The binder covers a long, mostly helical face of the exodeoxyribonuclease 7 small subunit from an Oscillospiraceae bacterium. Hydrophobic side chains run along this face, with acidic ones at its edges. The binder itself is a helical, arginine-rich protein of 93 residues.

Target sequence: MNKFEDNMKELEEIVNSLESGKASLDECVTLFEKGVKLTDECVNMLNSAEQKIKILVEKTNGEVVEEDFDENSEQ

Starting binder sequence: MRRRRRRTIRRRRRRLVELALRLLRRGFRALRRISVDDHPDIRRAFVSLGIRAFERLEDADEGEARARLRFYASELKELRREVERARRRRRRR

Predicted complex (target, then binder):
Amino acid sequence: MNKFEDNMKELEEIVNSLESGKASLDECVTLFEKGVKLTDECVNMLNSAEQKIKILVEKTNGEVVEEDFDENSEQ
Amino acid sequence: MRRRRRRTIRRRRRRLVELALRLLRRGFRALRRISVDDHPDIRRAFVSLGIRAFERLEDADEGEARARLRFYASELKELRREVERARRRRRRR
Repeated sequence: MNKFEDNMKELEEIVNSLESGKASLDECVTLFEKGVKLTDECVNMLNSAEQKIKILVEKTNGEVVEEDFDENSEQ
Repeated sequence: MRRRRRRTIRRRRRRLVELALRLLRRGFRALRRISVDDHPDIRRAFVSLGIRAFERLEDADEGEARARLRFYASELKELRREVERARRRRRRR
């Protein structure tokens, strides 16, 4: 998903900026806050994706078609 | 396809945890540049927080890393405000 990878890129850039050692205290605080927010967004995206997989399995667990459906469609 | 999606999610989580731990380590190291002369009380509080934040970072899972980042970010925001107030009081016009 593009949004997750975009957030990961931005998080990595923030980490690299902090590693440079040139950021001021104000910049470090701002970068840290952005990094935390991006981490939260990424965690939420992964949790949502995993939860959707669990729900799909539960809803179709009583049907054999689930595995055929999963292989036959891009879900 | 479910196996591919679960494996992709696990790989992405590992990448995310790694970046979160780097963010914590690098942020703390950058913040150690806070001048000793300006804010001794705040520096002491941050050193204590930093020690706790680095504790067991090697095996921290996603939840632990996130909790530490959120806590540290909140304390850092307060530190910035305190530094700004102290500098304005010292720079008289």

At the outset, the binder's first helix makes most of the contact. Its L16, L19 and L23 lie on target residues such as M8, V15, F32 and V43, while its arginines pair with target E5, E19 and E50. All structures and binding outcomes here come from computation, with nothing measured in the lab. Each variant changes the binder and is compared with the parent sequence, the best design up to that point.

## L16Q/E84A

Binder L16 sits among target M8, T39, C42 and V43, while E84, in the third helix, has no steady contact. Does L16Q/E84A gain or lose affinity?

It is predicted to lose a great deal, and no reliable complex emerges. A polar glutamine in a largely hydrophobic patch is the likely cause, though the two changes are not tested separately.

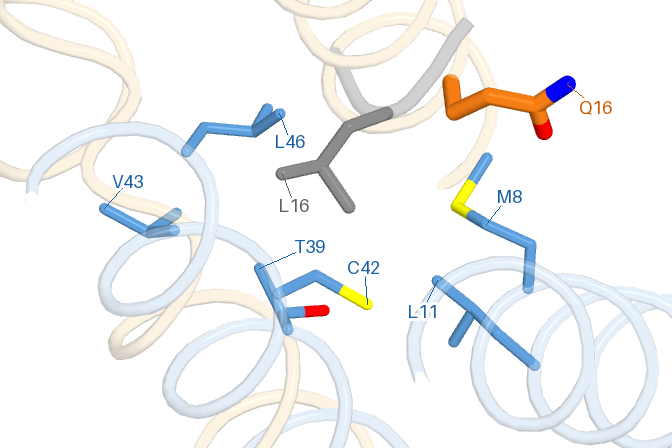
L16Q on the parent's pose near target M8, T39, C42 and V43, with the old side chain gray, the new one orange and target residues blue, as in all close-ups. Throughout, dashed lines are the polar contacts of just the one model drawn; only those that persist from model to model count as bonds in the text.

## R12V/L24V/A30N/R70I

Binder R12 rests on target F4 and L46 and forms a salt bridge with E5. L24 and A30 graze target F32 and C28 respectively, and R70 makes no lasting contact. Is R12V/L24V/A30N/R70I favourable or unfavourable for binding?

Strongly unfavourable, in the prediction, with no dependable placement of the binder. Valine has neither arginine's reach nor its charge, but any of the four changes could contribute.

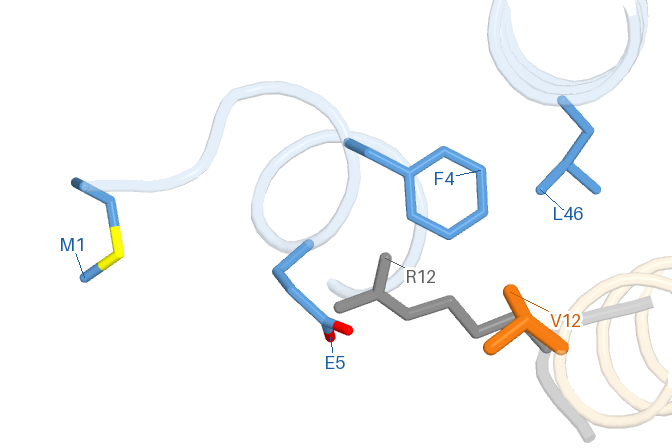
R12V beside target F4, E5 and L46.

## I9K/R22L/R33I/L76F

Binder I9 lies against target A49 and E50. R22 touches target V15, hydrogen-bonds to N16 and pairs with E19. R33 brushes target G21, and L76 has no regular partner. Would you call I9K/R22L/R33I/L76F a gain or a loss?

Seemingly a large loss, as the computed pose becomes uncertain. Leucine cannot make R22's polar bonds, and lysine puts a charge where I9 packed. Either could matter.

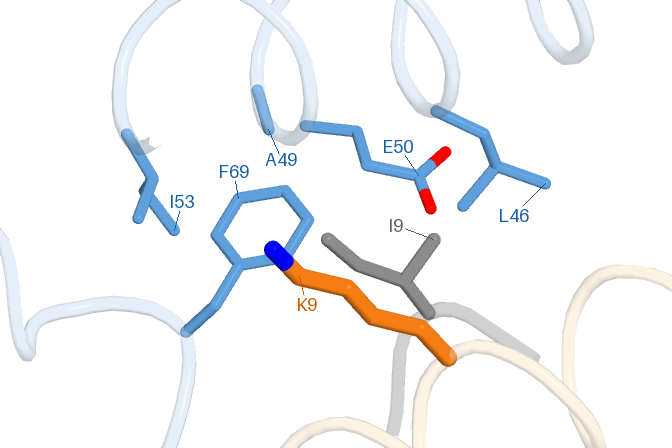
I9K near target L46, A49, E50 and I53.

## G27P/A30G

In the binder's first helix, G27 lightly touches target L18 and F32, and A30 just reaches C28. Could G27P/A30G weaken the interaction?

Yes, it is predicted to weaken it severely, leaving no trustworthy pose. Proline interrupts a helix's backbone hydrogen bonds and glycine adds flexibility, so the pair probably disrupts the main binding helix.

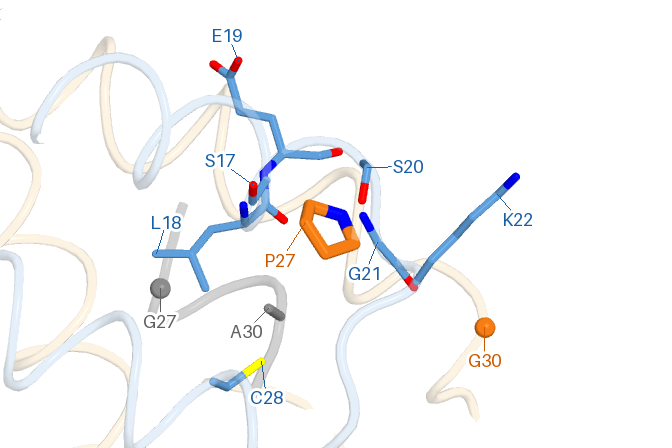
G27P/A30G laid onto the parent's pose, near target L18, G21 and C28.

## R13L/R15Y/E62I/L69V

Binder R13 packs against target L46, hydrogen-bonds to N47 and pairs with E50. R15 pairs with target E5 and touches M8. Neither E62 nor L69 has a steady contact. Does R13L/R15Y/E62I/L69V improve affinity?

No, predicted affinity falls sharply, and the binder finds no convincing position. Removing two salt bridges at once is a plausible reason, although the other changes may share the blame.

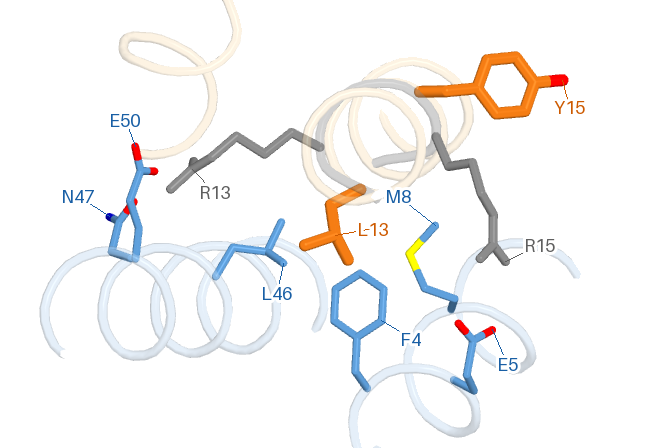
R13L/R15Y on the parent's pose, with target E5, M8, L46, N47 and E50.

## R70K/L76A

R70 and L76 belong to the binder's third helix, and neither keeps in touch with the target. Is R70K/L76A a stronger binder, a weaker one, or no different?

A weaker binder, by prediction. The new residues make no steady contact either, yet binder R12 loses its packing on target L46. Shrinking L76 might loosen the binder's own fold, but the contacts do not settle it.

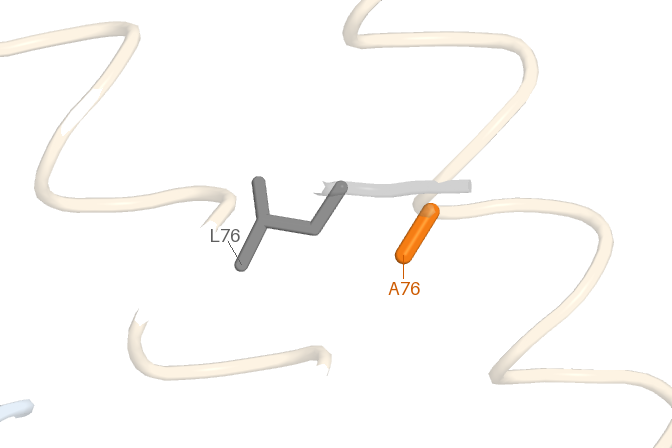
L76A with the parent laid onto the new pose and no target residue close enough to draw.

## R13Q

This variant changes only binder R13, the partner of target L46, N47 and E50. Does R13Q gain affinity or lose it?

It loses predicted affinity. Q13 still rests on target L46, but the salt bridge and hydrogen bond are gone, and new packing between binder R5 and target I53 does not compensate. A positive charge facing target E50 appears to matter.

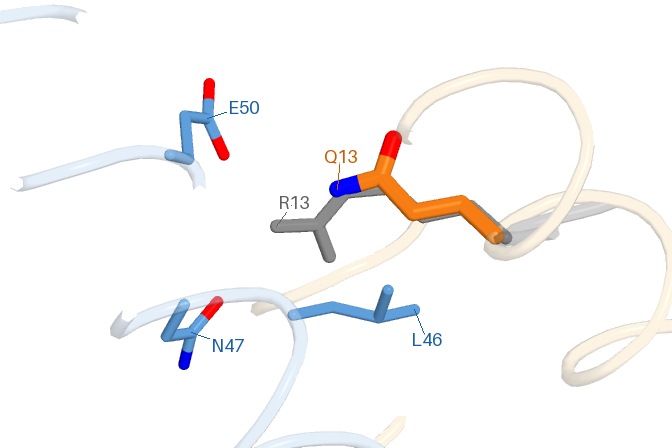
R13Q beside target L46, N47 and E50.

## R15N/R26L

Binder R15 pairs with target E5 and touches M8, while R26 both leans on and pairs with target E19. Is R15N/R26L favourable or unfavourable?

Neither; it looks neutral in the prediction and is not kept. Both salt bridges disappear and N15 hardly reaches target M8, but L26 spreads across target V15, L18 and E19. The added packing may offset the losses, or these bridges may contribute little.

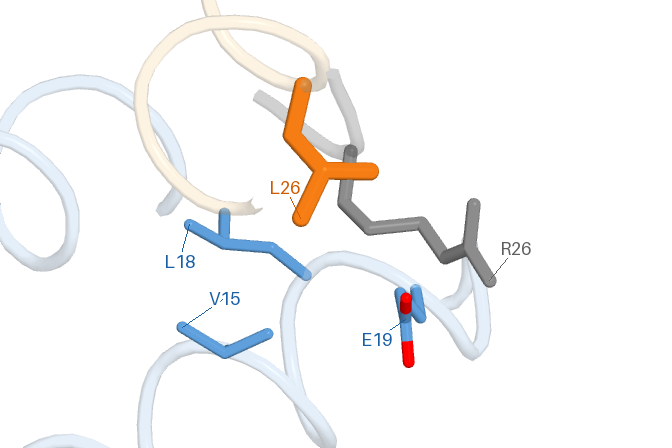
R26L beside target V15, L18 and E19.

## L69K

Binder L69, in the third helix, has no consistent contact with the target. Would you expect a gain or a loss from L69K?

Seemingly a loss of predicted binding. K69 also stays off the target, while binder R26 loses its salt bridge to target E19. The effect looks indirect, perhaps because lysine disturbs packing between the binder's helices.

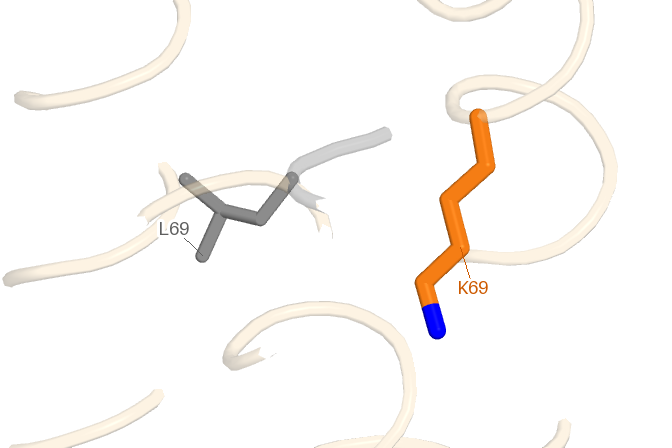
L69K with the parent laid onto the new pose and no target residue within drawing range.

## R5T/L23Y

Binder R5 skims target I53, and L23 nestles against target V15, F32 and G35. Could R5T/L23Y weaken the interaction?

Yes, the prediction is weaker, with no reliable pose. Tyrosine may be too large for the space around position 23, though threonine, a poorer helix former than arginine, could also play a part.

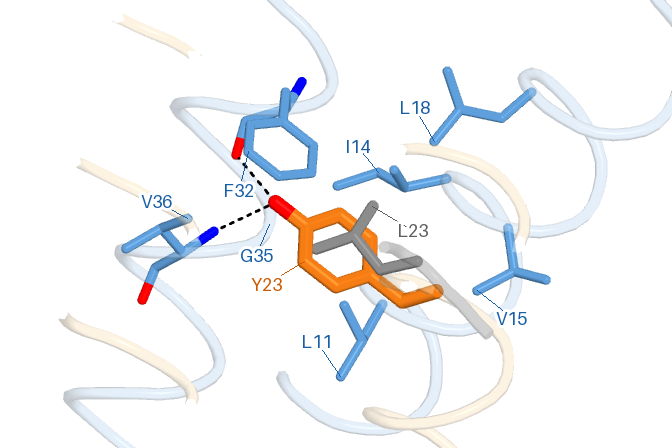
L23Y among target L11, V15, L18, F32, G35 and V36.

## R7E/R13K

Binder R7 has no steady partner, while R13 engages target L46, N47 and E50. Does R7E/R13K raise affinity?

Yes, predicted affinity improves, and this variant becomes the parent sequence. K13 gives up the hydrogen bond to target N47 but keeps the L46 packing and the E50 salt bridge that glutamine lost. Binder L19 gains target V15, while R2 leaves V57. Binder E7 stays off the target and might steady its arginine-crowded helix, but neither change can be credited alone.

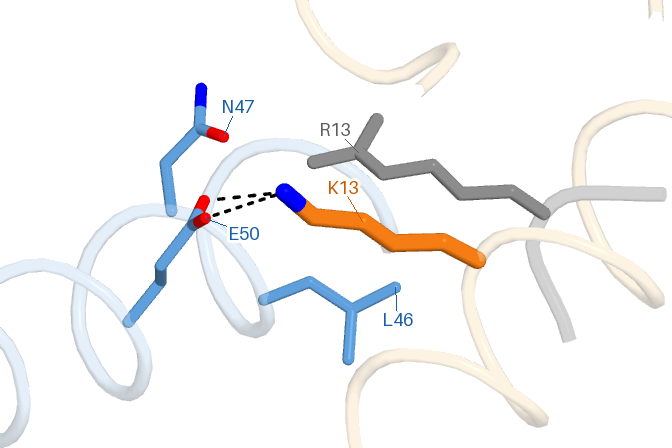
R13K beside target L46, N47 and E50.

## R2P/R26A/A60L/S74A

In the new parent sequence, R26 lies on target L18 and pairs with E19, and the loop residue A60 touches target V43. Binder R2 and S74 have no lasting contacts. Does R2P/R26A/A60L/S74A bind more strongly, more weakly or the same?

More strongly, by prediction, and all four changes are carried forward. L60 covers target V43 and L46, P2 packs on V57, and binder I9 picks up I53. A26 still touches target L18 and E19 without a salt bridge. Broader hydrophobic contact may explain the gain, and proline is far easier to accommodate at a helix's start than in its middle.

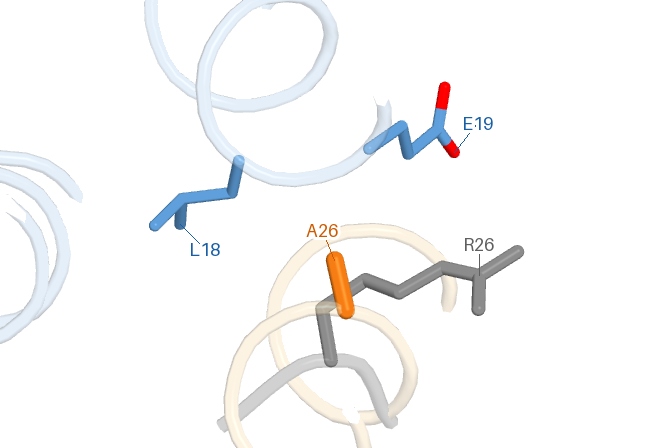
R26A beside target L18 and E19.

## L23F/L60Q

Binder L23 now contacts target V15, F32, G35 and V36, and L60 covers target V43 and L46. Does L23F/L60Q gain or lose affinity?

It is predicted to lose affinity. F23 reaches further, to target L11, I14 and L18, but binder L19 loses V15 and A26 loses E19. Q60 trades target L46 for a hydrogen bond to N47. The large ring may crowd the interface, or the lost leucine packing at 60 may be the cost.

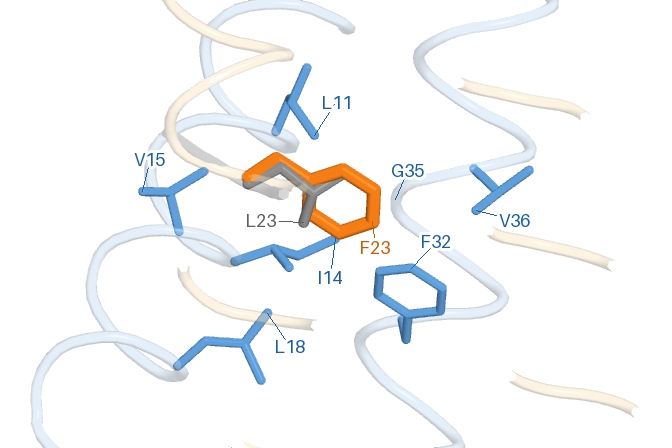
L23F among target L11, I14, V15, L18, F32 and V36.

## R3P

R3, near the start of the binder's first helix, only grazes target D70. Is R3P favourable or unfavourable for binding?

Neither; predicted binding is about the same, and the parent sequence stays. P3 has no steady contact, and binder R6 slips off target I53. This end of the helix seems fairly forgiving.

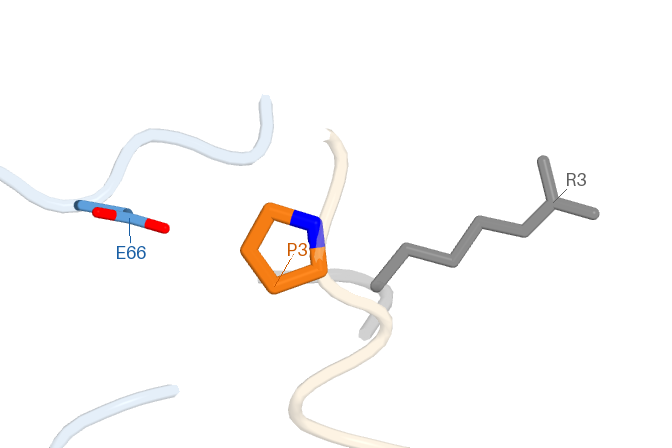
R3P near target E66, with the parent laid onto the new pose.

## L23H

Here binder L23, which lies against target V15, F32, G35 and V36, changes alone. Is L23H a gain or a loss, in your view?

Seemingly a gain in predicted binding, giving a new parent sequence. H23 keeps those contacts, adds target L11 and hydrogen-bonds to the backbone of F32, though binder A26 loses E19. Smaller than phenylalanine or tyrosine, histidine probably fits the space while placing a polar group where the target backbone can use it.

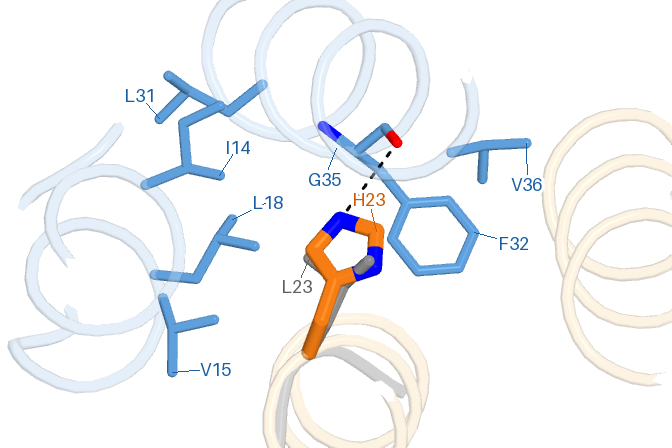
L23H among target V15, L18, F32, G35 and V36.

## G50L/R56A

In the binder's second helix, G50 scarcely reaches target F32. R56 lies on target D40 and V43, with a salt bridge to D40 and a hydrogen bond to N44. Could G50L/R56A weaken the interaction?

Unlikely; it is predicted to strengthen it, and both changes are kept. L50 and binder A53 now pack on target F32, A56 touches D40, and the backbone of binder D59 hydrogen-bonds to N47. Binder L24, I42 and F46 lose contacts with target F32, L25 and C28 respectively. The second helix seems to resettle, perhaps stiffened by replacing glycine, although the two changes cannot be separated.

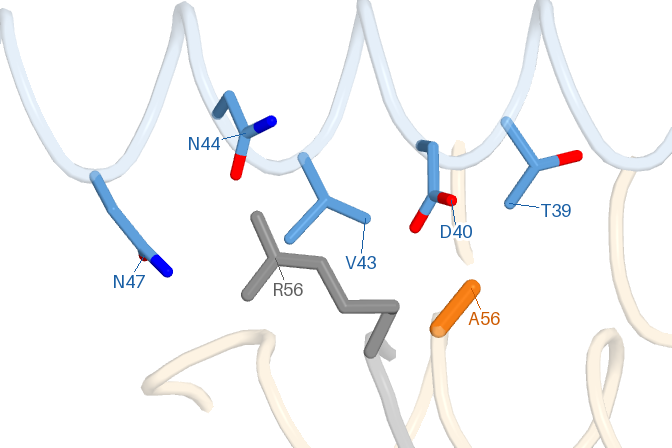
R56A near target D40, V43, N44 and N47.

## R4L

Binder R4, early in the first helix, has no regular partner on the target. Does R4L increase affinity?

No, predicted affinity is essentially unchanged, and the change is dropped. L4 brushes target A49 and I53, while binder P2 and R5 lose V57 and I53 respectively, so little seems to be gained overall.

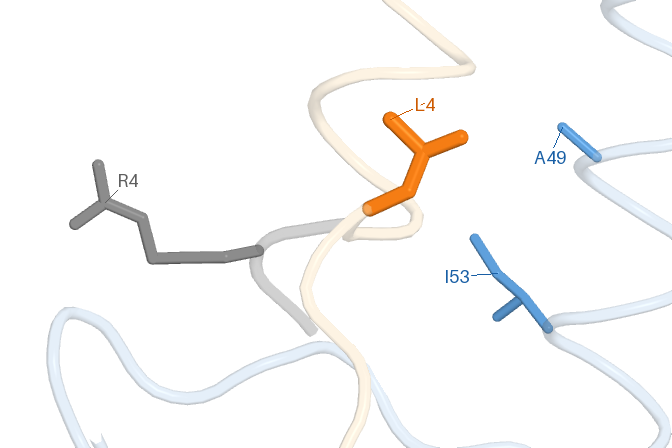
R4L near target A49 and I53, with the parent laid onto the new pose.

## The resulting design

The best design carries R2P/R7E/R13K/L23H/R26A/G50L/R56A/A60L/S74A. It is predicted to bind far better than the starting binder, with a confidently modelled interface.

Final binder sequence: MPRRRRETIRRRKRRLVELALRHLRAGFRALRRISVDDHPDIRRAFVSLLIRAFEALEDLDEGEARARLRFYAAELKELRREVERARRRRRRR

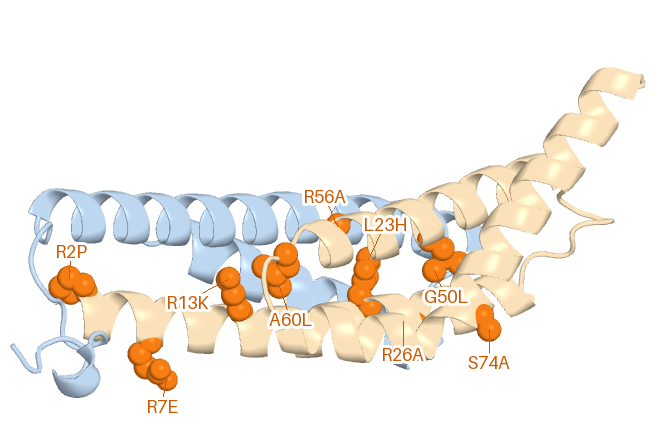
The final complex, with the target pale blue, the binder pale orange and side chains that differ from the start as orange spheres.

## What this target wants

The predictions favor a hydrophobic center on the first helix, with binder L16 and L19 covering target M8, L11, V15, C42 and V43. At binder position 23 they favor histidine, which packs and also bonds to the backbone of target F32. Binder F46, L49, L50 and A53 gather around that same phenylalanine, and L60 covers target V43 and L46.

Along the edges, they favor a positive side chain at binder position 13, facing target E50. The best design also keeps R12 and R15 for target E5, and R22 for E12 and E19, though none is tested alone. Salt bridges from binder positions 26 and 56 appear dispensable.

The predictions argue against proline and glycine together within the main helix, and against a charge at binder position 69, even though it makes no steady target contact. More tentatively, since other changes came along, they also disfavor glutamine at binder positions 16 and 60, large aromatic rings at 23, and trimming L76 to alanine.